The starting design is an antibody Fv modelled against a Fur family iron response transcriptional regulator from Novispirillum itersonii. Its heavy chain (HC) spans a helical patch and a turn between strands, while its light chain (LC) meets that turn and nearby strands.

Target: MPLPALPVGQPIAAFLRRHNIKPSRQRLAILKTLQETNGSHITPEAFHRNLTAAGHGLSVGTVYNTLNQLTEAGLLRRLVYQDRHWFSLDPARRLHVFNETSGHLEDIPLPGMADLPTVDSPPGYEVTDVDVFVRVRIRR

Starting design: VH: QVQLVQSGAEVKKPGASVKVSCKASGYIFDFHYIHWVRQAPGQGLEWIGKIFPIPRETHFNQKFEDRATLTVDRSTSTVYMELSSLRSEDTAVYYCAKSNGGGLDYWGQGTTVTVSS VL: DIQMTQSPSSLSASVGDRVTITCRTSGNIGRNLAWYQQKPGKAPKLLIYNADSLADAVPSRFSGSGSGTDYTLTISSLQPEDFATYYCQHSNNYSSTFGGGTKVEIK

Predicted starting complex, target first:
């Protein structure tokens, strides 16, 4: 599934400029690799490994800084789950499936799940966001 | 081979601070939480807190939030835990441990901190 | 805060026995539960994570089960090297808590 916030078939440099991100060789490599990613969630570790396999020897710091910059621009969304950092390539997604067998957030369809639950604000607080994590495992 | 090597034993007086180091190797340091856990003599395990190296993100057991500080030196793959305003009940073995996401799969050897008058 | 009640606090068993240790939580922890073995003078060793996933190099006689507020560690056939103290641990994104421990003594 193409990412709703990232370009498909468009020059990456022009896309970055439209979002007020100065293009660089490193940022172009990162976005190209994000466009080639299957699934809607990445870990920085797996993504860094994919960059290396694609011939891009970028430092861990460069990868994190760029992923955070894309997050600040609203193009990615950072999640913390299962003592790991994840980046969602669909920043509007609020329903996440964790496969306990693989240890990954995966795009597994949930039959009959159409909408997120409604959450009333606690007295004196404002609900700013809701994320739902559904845990699955391969049937034994 | 994943390894966490901690600094040596410390003897401190009440009111002092202690800073324990934990040097990691054998995995990509920046991608994993390091947790700190202590164990007083004859007692169970007590969670102190955790740190993610970059972006640096820390969380603490509420009991320690006012006295504990976690920092990293990414160039040496080292985490530091500092505990201030020490009391005799802070006498314990302090462990660092690496998270695999679902649990703490590798542990340091432990650092004994003794707080006595 | 989630409270953890681990039971029994100690037990004695013979080699070959089936041993069951329980961890009960004050609220649903969503299977974010780990089990550890600790021998005297040693750091804890991870046995089980995510309630029932066996950690690397852990013998298959160890198993975990449970959901919601009730979790169990089972040793199917106790061996002499299983003399140790066992801890459960709950974690979420912000904090973690250990159970009080269960000392397993071999008769």
């Amino acid at each position: 599934m193409p990412l709703p916030a990232l370009p498909v078939g468009q020059p990456i440099a022009a896309f970055l400029r439209r979002h007020n991100i100065k293009p660089s060789r490193q940022r172009l490599a990162i976005l190209k690799t994000l466009q080639e990613t299957n699934g809607s969630h990445i870990t920085p570790e797996a993504f860094h490994r994919n960059l290396t396999a694609a011939g891009h020897g970028l430092s861990v710091g460069t990868v994190y800084n760029t992923l955070n910059q894309l997050t600040e621009a609203g193009l990615l969304r950072r999640l913390v789950y299962q003592d790991r950092h994840w980046f969602s390539l669909d920043p509007a997604r609020r329903l996440h499936v964790f496969n306990e067998t693989s240890g990954h957030l995966e795009d597994i369809p949930l039959p009959g799940m159409a909408d997120l639950p409604t959450v009333d604000s606690p007295p004196g607080y404002e609900v700013t966001d809701v994320d739902v994590f559904v845990r699955v495992r391969i049937r034994r | 081979q994943v390894q966490l090597v901690q600094s040596g034993a410390e003897v401190k007086k009440p009111g002092a601070s202690v800073k324990v180091s934990c040097k990691a190797s054998g995995y990509i340091f920046d991608f994993h939480y390091i947790h700190w856990v202590r164990q007083a003599p004859g007692q169970g395990l007590e969670w102190i807190g955790k740190i993610f190296p970059i972006p640096r993100e820390t969380h603490f057991n509420q009991k320690f939030e006012d006295r504990a500080t976690l920092t990293v030196d990414r160039s040496t793959s080292t985490v530091y835990m500092e505990l201030s305003s020490l009391r005799s009940e802070d006498t314990a073995v302090y462990y660092c441990a690496k998270s695999n996401g679902g649990g703490l799969d590798y542990w340091g050897q432990g650092t004994t901190v003794t707080v006595s008058s | 805060d989630i409270q953890m009640t681990q039971s029994p606090s100690s037990l004695s068993a013979s080699v070959g026995d089936r041993v069951t240790i329980t961890c009960r939580t004050s609220g649903n922890i969503g299977r974010n539960l780990a089990w550890y073995q600790q021998k005297p003078g040693k750091a804890p060793k991870l046995l089980i994570y995510n309630a029932d996933s066996l950690a690397d190099a852990v013998p298959s006689r160890f198993s975990g089960s449970g959901s919601g507020t009730d979790y169990t560690l089972t040793i199917s056939s106790l061996q002499p090297e299983d003399f140790a103290t066992y801890y459960c641990q709950h974690s979420n994104n912000y904090s973690s808590t250990f159970g009080g421990g269960t000392k397993v003594e071999i008769k």

Numbering is sequential along each chain, and residues without an HC or LC prefix belong to the target. HC F31 lies on the helices, HC Y33, HC H35, HC K50 and HC S99 surround D83 in the turn, and the light chain reaches V80, Q82 and R135. All structures and binding effects here are predictions, and experiments might disagree.

How does HC F52D + HC N100Q + LC N93V fare? The original residues respectively rest on H85, form a backbone hydrogen bond with R84, and hold V80. The design is predicted to bind worse and is dropped. It has no reliable pose, so the cause is unclear.

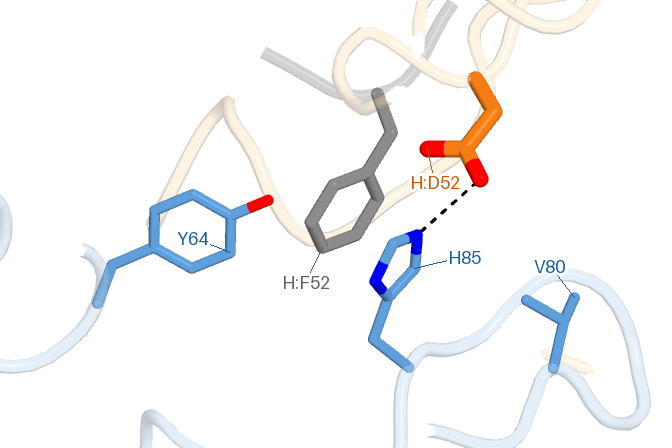
HC F52D near Y64, V80 and H85, with the old side chain gray, the new one orange and target residues blue. Each close-up shows one of several predicted models, with close polar atoms joined by dashes; the description keeps to bonds found in a majority of the models.

What about HC F31L + HC N100D? The phenylalanine covers P44, E45, H48, V60 and Y64, and the asparagine bonds to R84. This design comes out ahead in the prediction and becomes the parent sequence for further mutations. Leucine keeps all but H48, aspartate only grazes R84, and HC I28 gains E45, while HC D30 loses V60 and LC D52 loses R140. A negative charge near R84 may help, but the contacts offer no clear explanation.

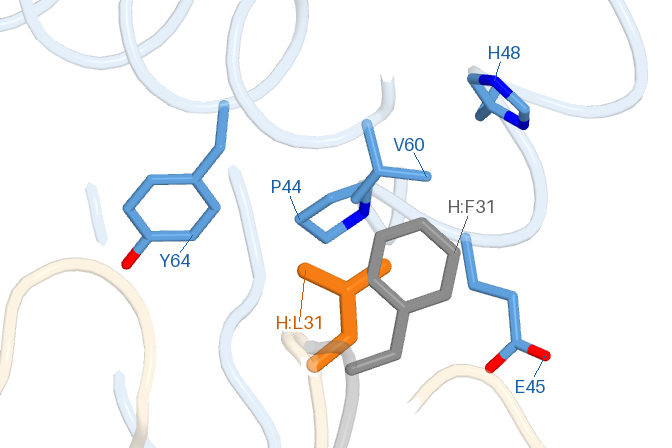
HC F31L among P44, E45, H48, V60 and Y64.

What follows from HC F52E + HC S99N + LC G30W? The ring lies against Y64 and H85, serine hydrogen-bonds to D83, and the glycine backbone bonds to R135. Predicted binding is far weaker, with no dependable pose. Both designs with an acid at HC 52 fall behind, suggesting a need for nonpolar surface, though neither isolates it.

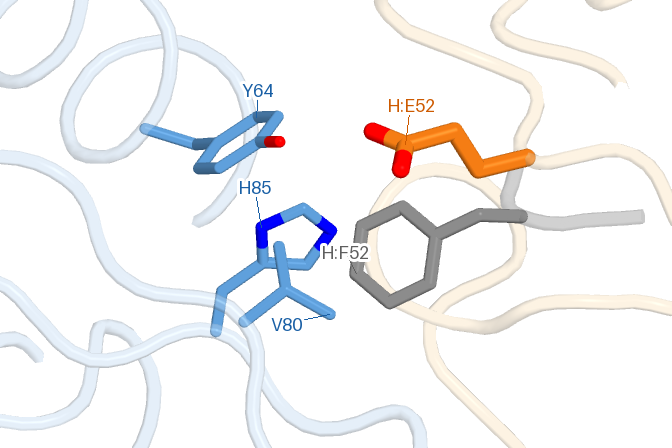
HC F52E near Y64, V80 and H85.

Does the charge reversal LC R31E matter? The arginine pairs with target E100 but sits near the positive R137. The mutation is predicted to be tolerated, without gain, and is not kept. Glutamate pairs with R135, apparently trading one salt bridge for another.

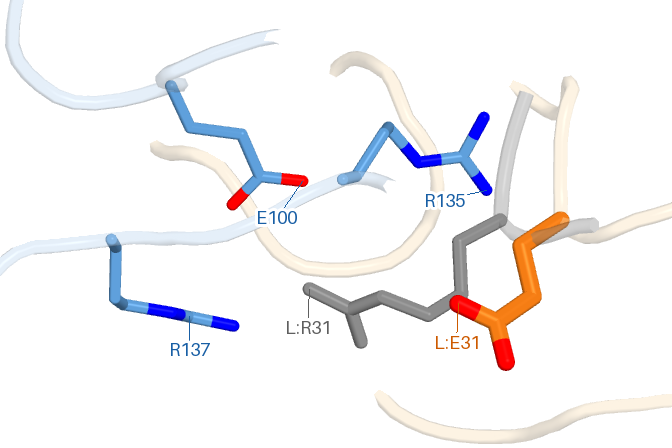
LC R31E with target E100, R135 and R137.

How does HC I28Y + HC G101I + LC R31N compare? Isoleucine touches E45 and V60, glycine skims Q82, D83 and R84, and arginine pairs with target E100. The design is predicted to bind better and becomes the parent sequence. HC Y28 adds R49 and a hydrogen bond to H48, HC I101 settles against Q82, R84 and F98, and LC N31 merely brushes R135. The larger heavy-chain residues probably fill empty space, though their contributions cannot be separated.

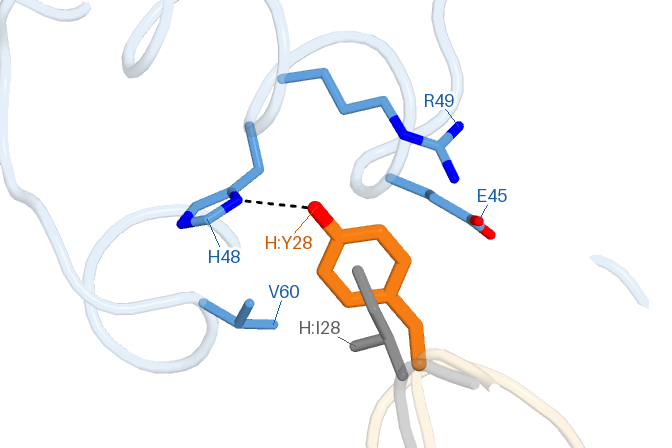
HC I28Y beside E45, H48, R49 and V60.

What does HC E57R do? This CDR-H2 glutamate forms a salt bridge with R78. The design scores far below the parent sequence. No trustworthy pose emerges, but replacing attraction with repulsion between arginines is a likely cause.

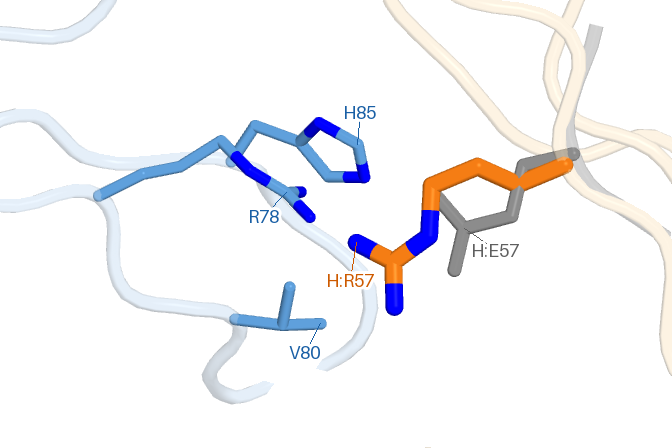
HC E57R laid onto the earlier design's pose, near R78, V80 and H85.

Where does HC Y33F + LC N32G + LC D52E land? Tyrosine contacts D83 and H85, hydrogen-bonding to the latter, while asparagine bonds to R135 and aspartate pairs with R137. It comes out far behind in the prediction. Phenylalanine retains only D83, glycine makes no lasting contact, and glutamate keeps R137. The lost hydrogen bonds may outweigh a new backbone bond from HC I54 to Y64.

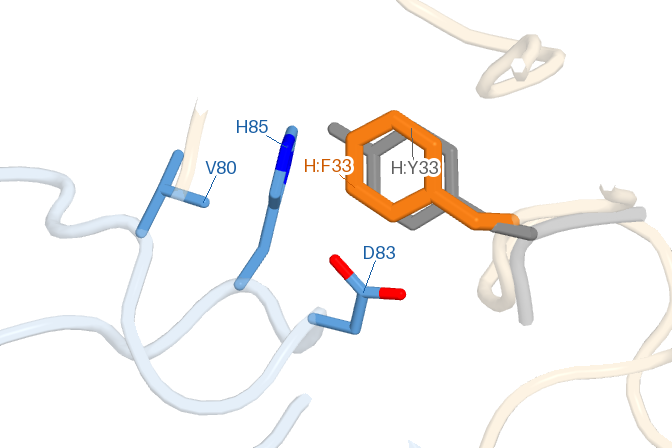
HC Y33F with V80, D83 and H85.

And HC Y33P alone, replacing that same tyrosine against D83 and H85? It is predicted to be highly damaging. Proline touches D83 but not H85, HC F52 gains D83, and both HC F52 and HC P55 leave Y64. The tyrosine seems to hold H85 and support neighbouring contacts, although proline may also distort the backbone.

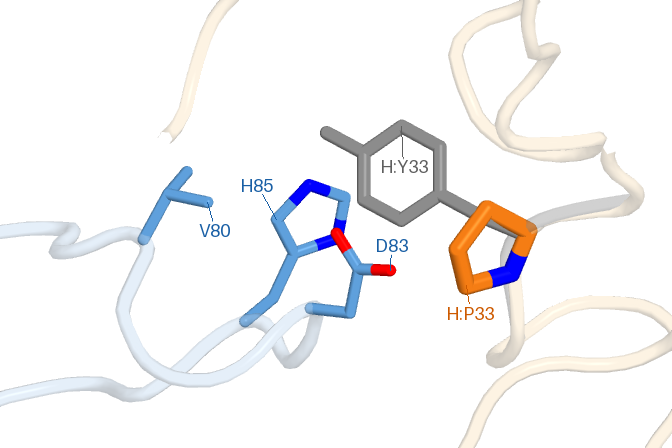
HC Y33P with V80, D83 and H85.

What does LC D52E do by itself? The aspartate pairs with R137, close to the negative target E100. Predicted binding is about the same, so the parent sequence stays. The salt bridge survives, HC L31 picks up Y64, and HC H32 meets R84. The earlier triple mutant's decline therefore probably reflects HC Y33F, LC N32G or both.

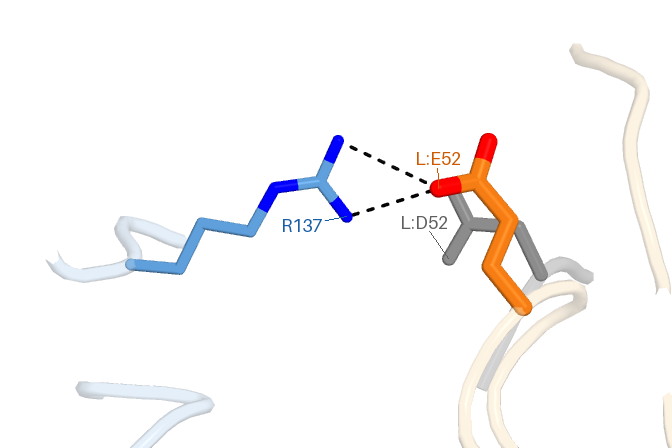
LC D52E beside R137.

What is the effect of HC I54V + HC G102A + LC N50D? Isoleucine leans on Y64, the glycine backbone bonds to Q82, and asparagine bonds to Q82 and R135. The design is predicted to bind far worse. Valine keeps Y64 and adds a backbone bond, but alanine loses Q82 and aspartate loses R135. Among other shifts, the bond from HC Y28 to H48 disappears. CDR-H3 may need glycine's flexibility here, though no mutation is isolated.

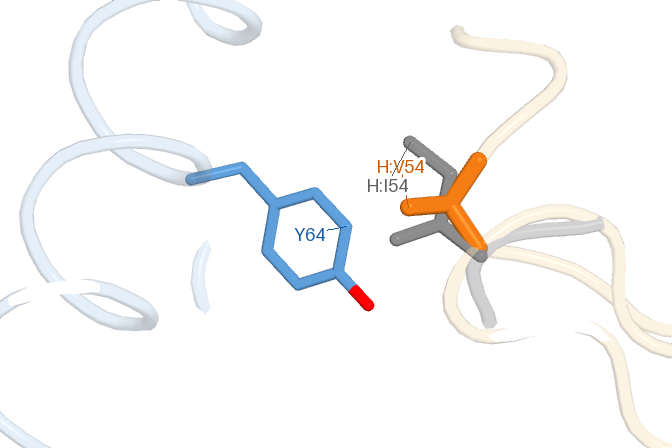
HC I54V beside Y64, with the old binder laid onto the new pose.

How about HC H32Y + HC Y33K? Histidine hydrogen-bonds to E45, and tyrosine holds D83 and H85. Predicted binding is much weaker, and the pose is uncertain. The pair plausibly disrupts CDR-H1's hold on both helix and turn.

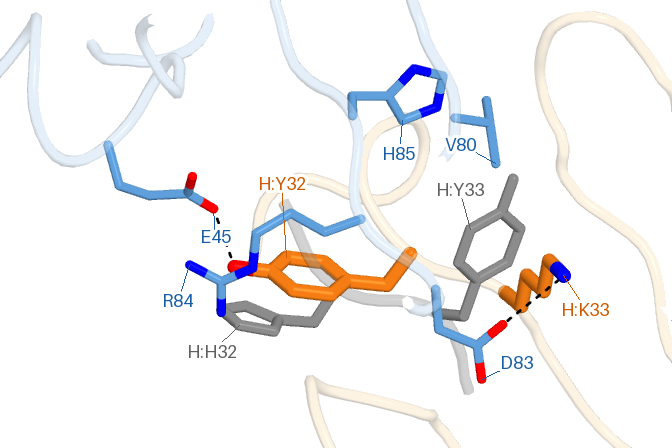
HC H32Y + HC Y33K near E45, V80, D83, R84 and H85.

What happens with HC Y33V + HC K50H? Both original residues meet D83, the lysine through a salt bridge. The design scores far below the parent sequence and cannot be placed reliably. Valine is probably too short for H85, and mostly neutral histidine would be a poor substitute for lysine's charge.

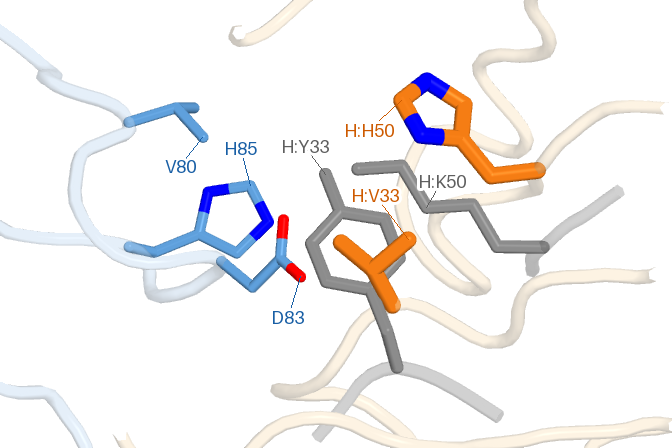
HC Y33V + HC K50H near V80, D83 and H85.

How does HC Y33T + LC G30R + LC N50D perform? Tyrosine holds D83 and H85, both light-chain residues bond to R135, and asparagine also bonds to Q82. It falls far behind in the prediction, without a settled pose. Losing the ring and placing arginine near R135 could each contribute.

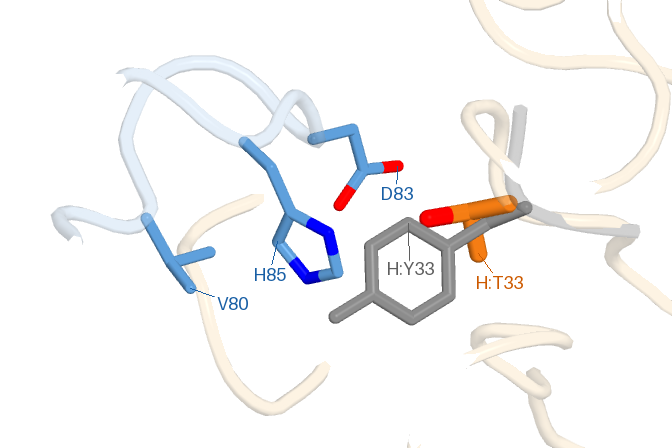
HC Y33T near V80, D83 and H85.

What of HC Y33D + LC N50H + LC N93M? These replace the partners of D83 and H85, of Q82 and R135, and of V80, respectively. The combination is predicted to be severely damaging, and its pose is unresolved. Repulsion between the new aspartate and D83 is one possible cause.

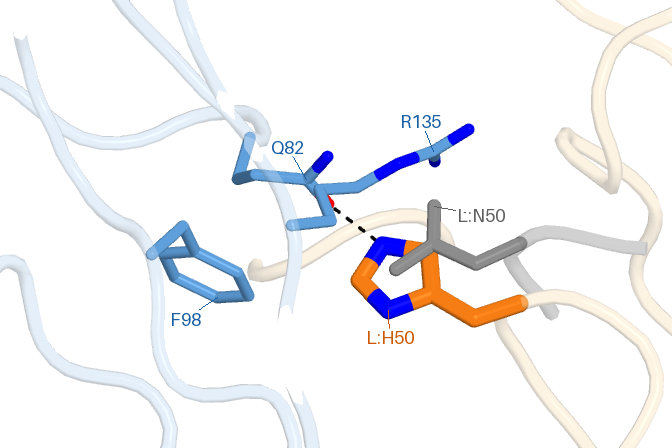
LC N50H near Q82, F98 and R135.

What changes with HC Y28M + HC L31N? Tyrosine touches E45, R49 and V60 and bonds to H48, while leucine covers P44, E45 and V60. Predicted binding is far weaker. Methionine gives up H48 and R49, asparagine gives up V60, and HC Y33 trades H85 for V80. Poorer coverage of the helices may unsettle the turn contacts too.

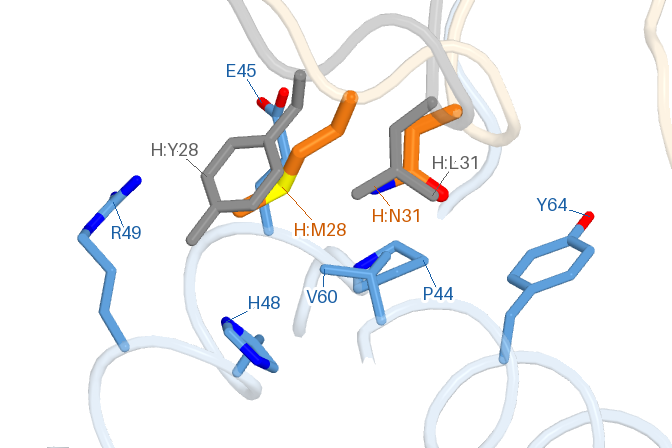
HC Y28M + HC L31N among P44, E45, H48, R49, V60 and Y64.

How does HC P55I fare? This CDR-H2 proline rests against Y64. The mutation is predicted to be advantageous and is kept. Isoleucine touches the same residue, so the contacts leave the gain unexplained, though a snugger fit or freer backbone is possible.

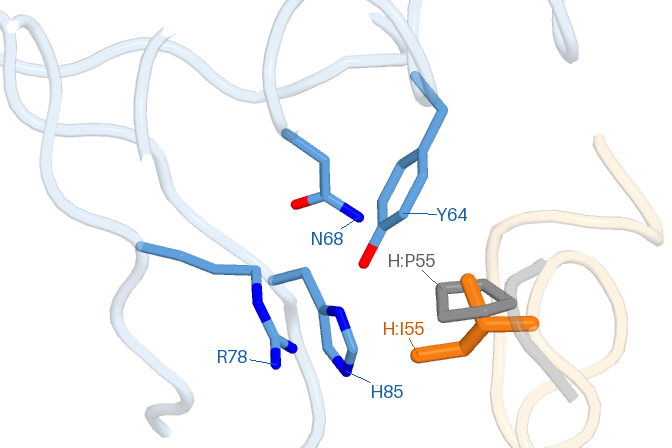
HC P55I near Y64, N68, R78 and H85.

The best design carries HC I28Y + HC F31L + HC P55I + HC N100D + HC G101I + LC R31N. It has a confidently modelled interface and is predicted to bind far better than the start.

Final design: VH: QVQLVQSGAEVKKPGASVKVSCKASGYYFDLHYIHWVRQAPGQGLEWIGKIFPIIRETHFNQKFEDRATLTVDRSTSTVYMELSSLRSEDTAVYYCAKSDIGGLDYWGQGTTVTVSS VL: DIQMTQSPSSLSASVGDRVTITCRTSGNIGNNLAWYQQKPGKAPKLLIYNADSLADAVPSRFSGSGSGTDYTLTISSLQPEDFATYYCQHSNNYSSTFGGGTKVEIK

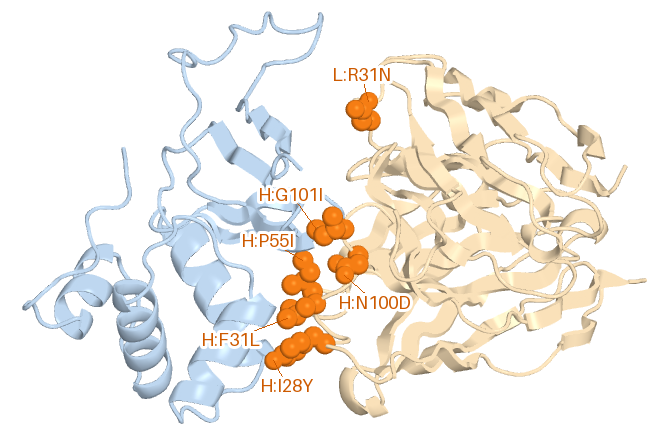
The final complex, with the target pale blue, the binder pale orange and side chains that differ from the start as orange spheres.

On this target's helices, the predictions favor nonpolar coverage of P44, V60 and Y64, shared among HC Y28, HC L31, HC F52, HC I54 and HC I55, with hydrogen bonds to H48 and E45. Around the turn, they favor tyrosine at HC 33 for H85, and the positive HC K50 with hydrogen-bonding HC H35 and HC S99 for D83. In the best model, CDR-H3 supplies an acid at HC 100 for R84, a hydrophobic residue at HC 101 against F98, and glycine at HC 102 for Q82, while light-chain asparagines hold Q82 and V80.

LC 31 appears permissive, and LC 52 accepts either acid opposite R137. The clearest changes to avoid are replacing HC Y33, since every such design falls far behind in the prediction, and putting arginine at HC 57 near R78. Acids at HC 52 and a small polar residue at HC 31 also look unfavorable, though that evidence comes only from combined mutations.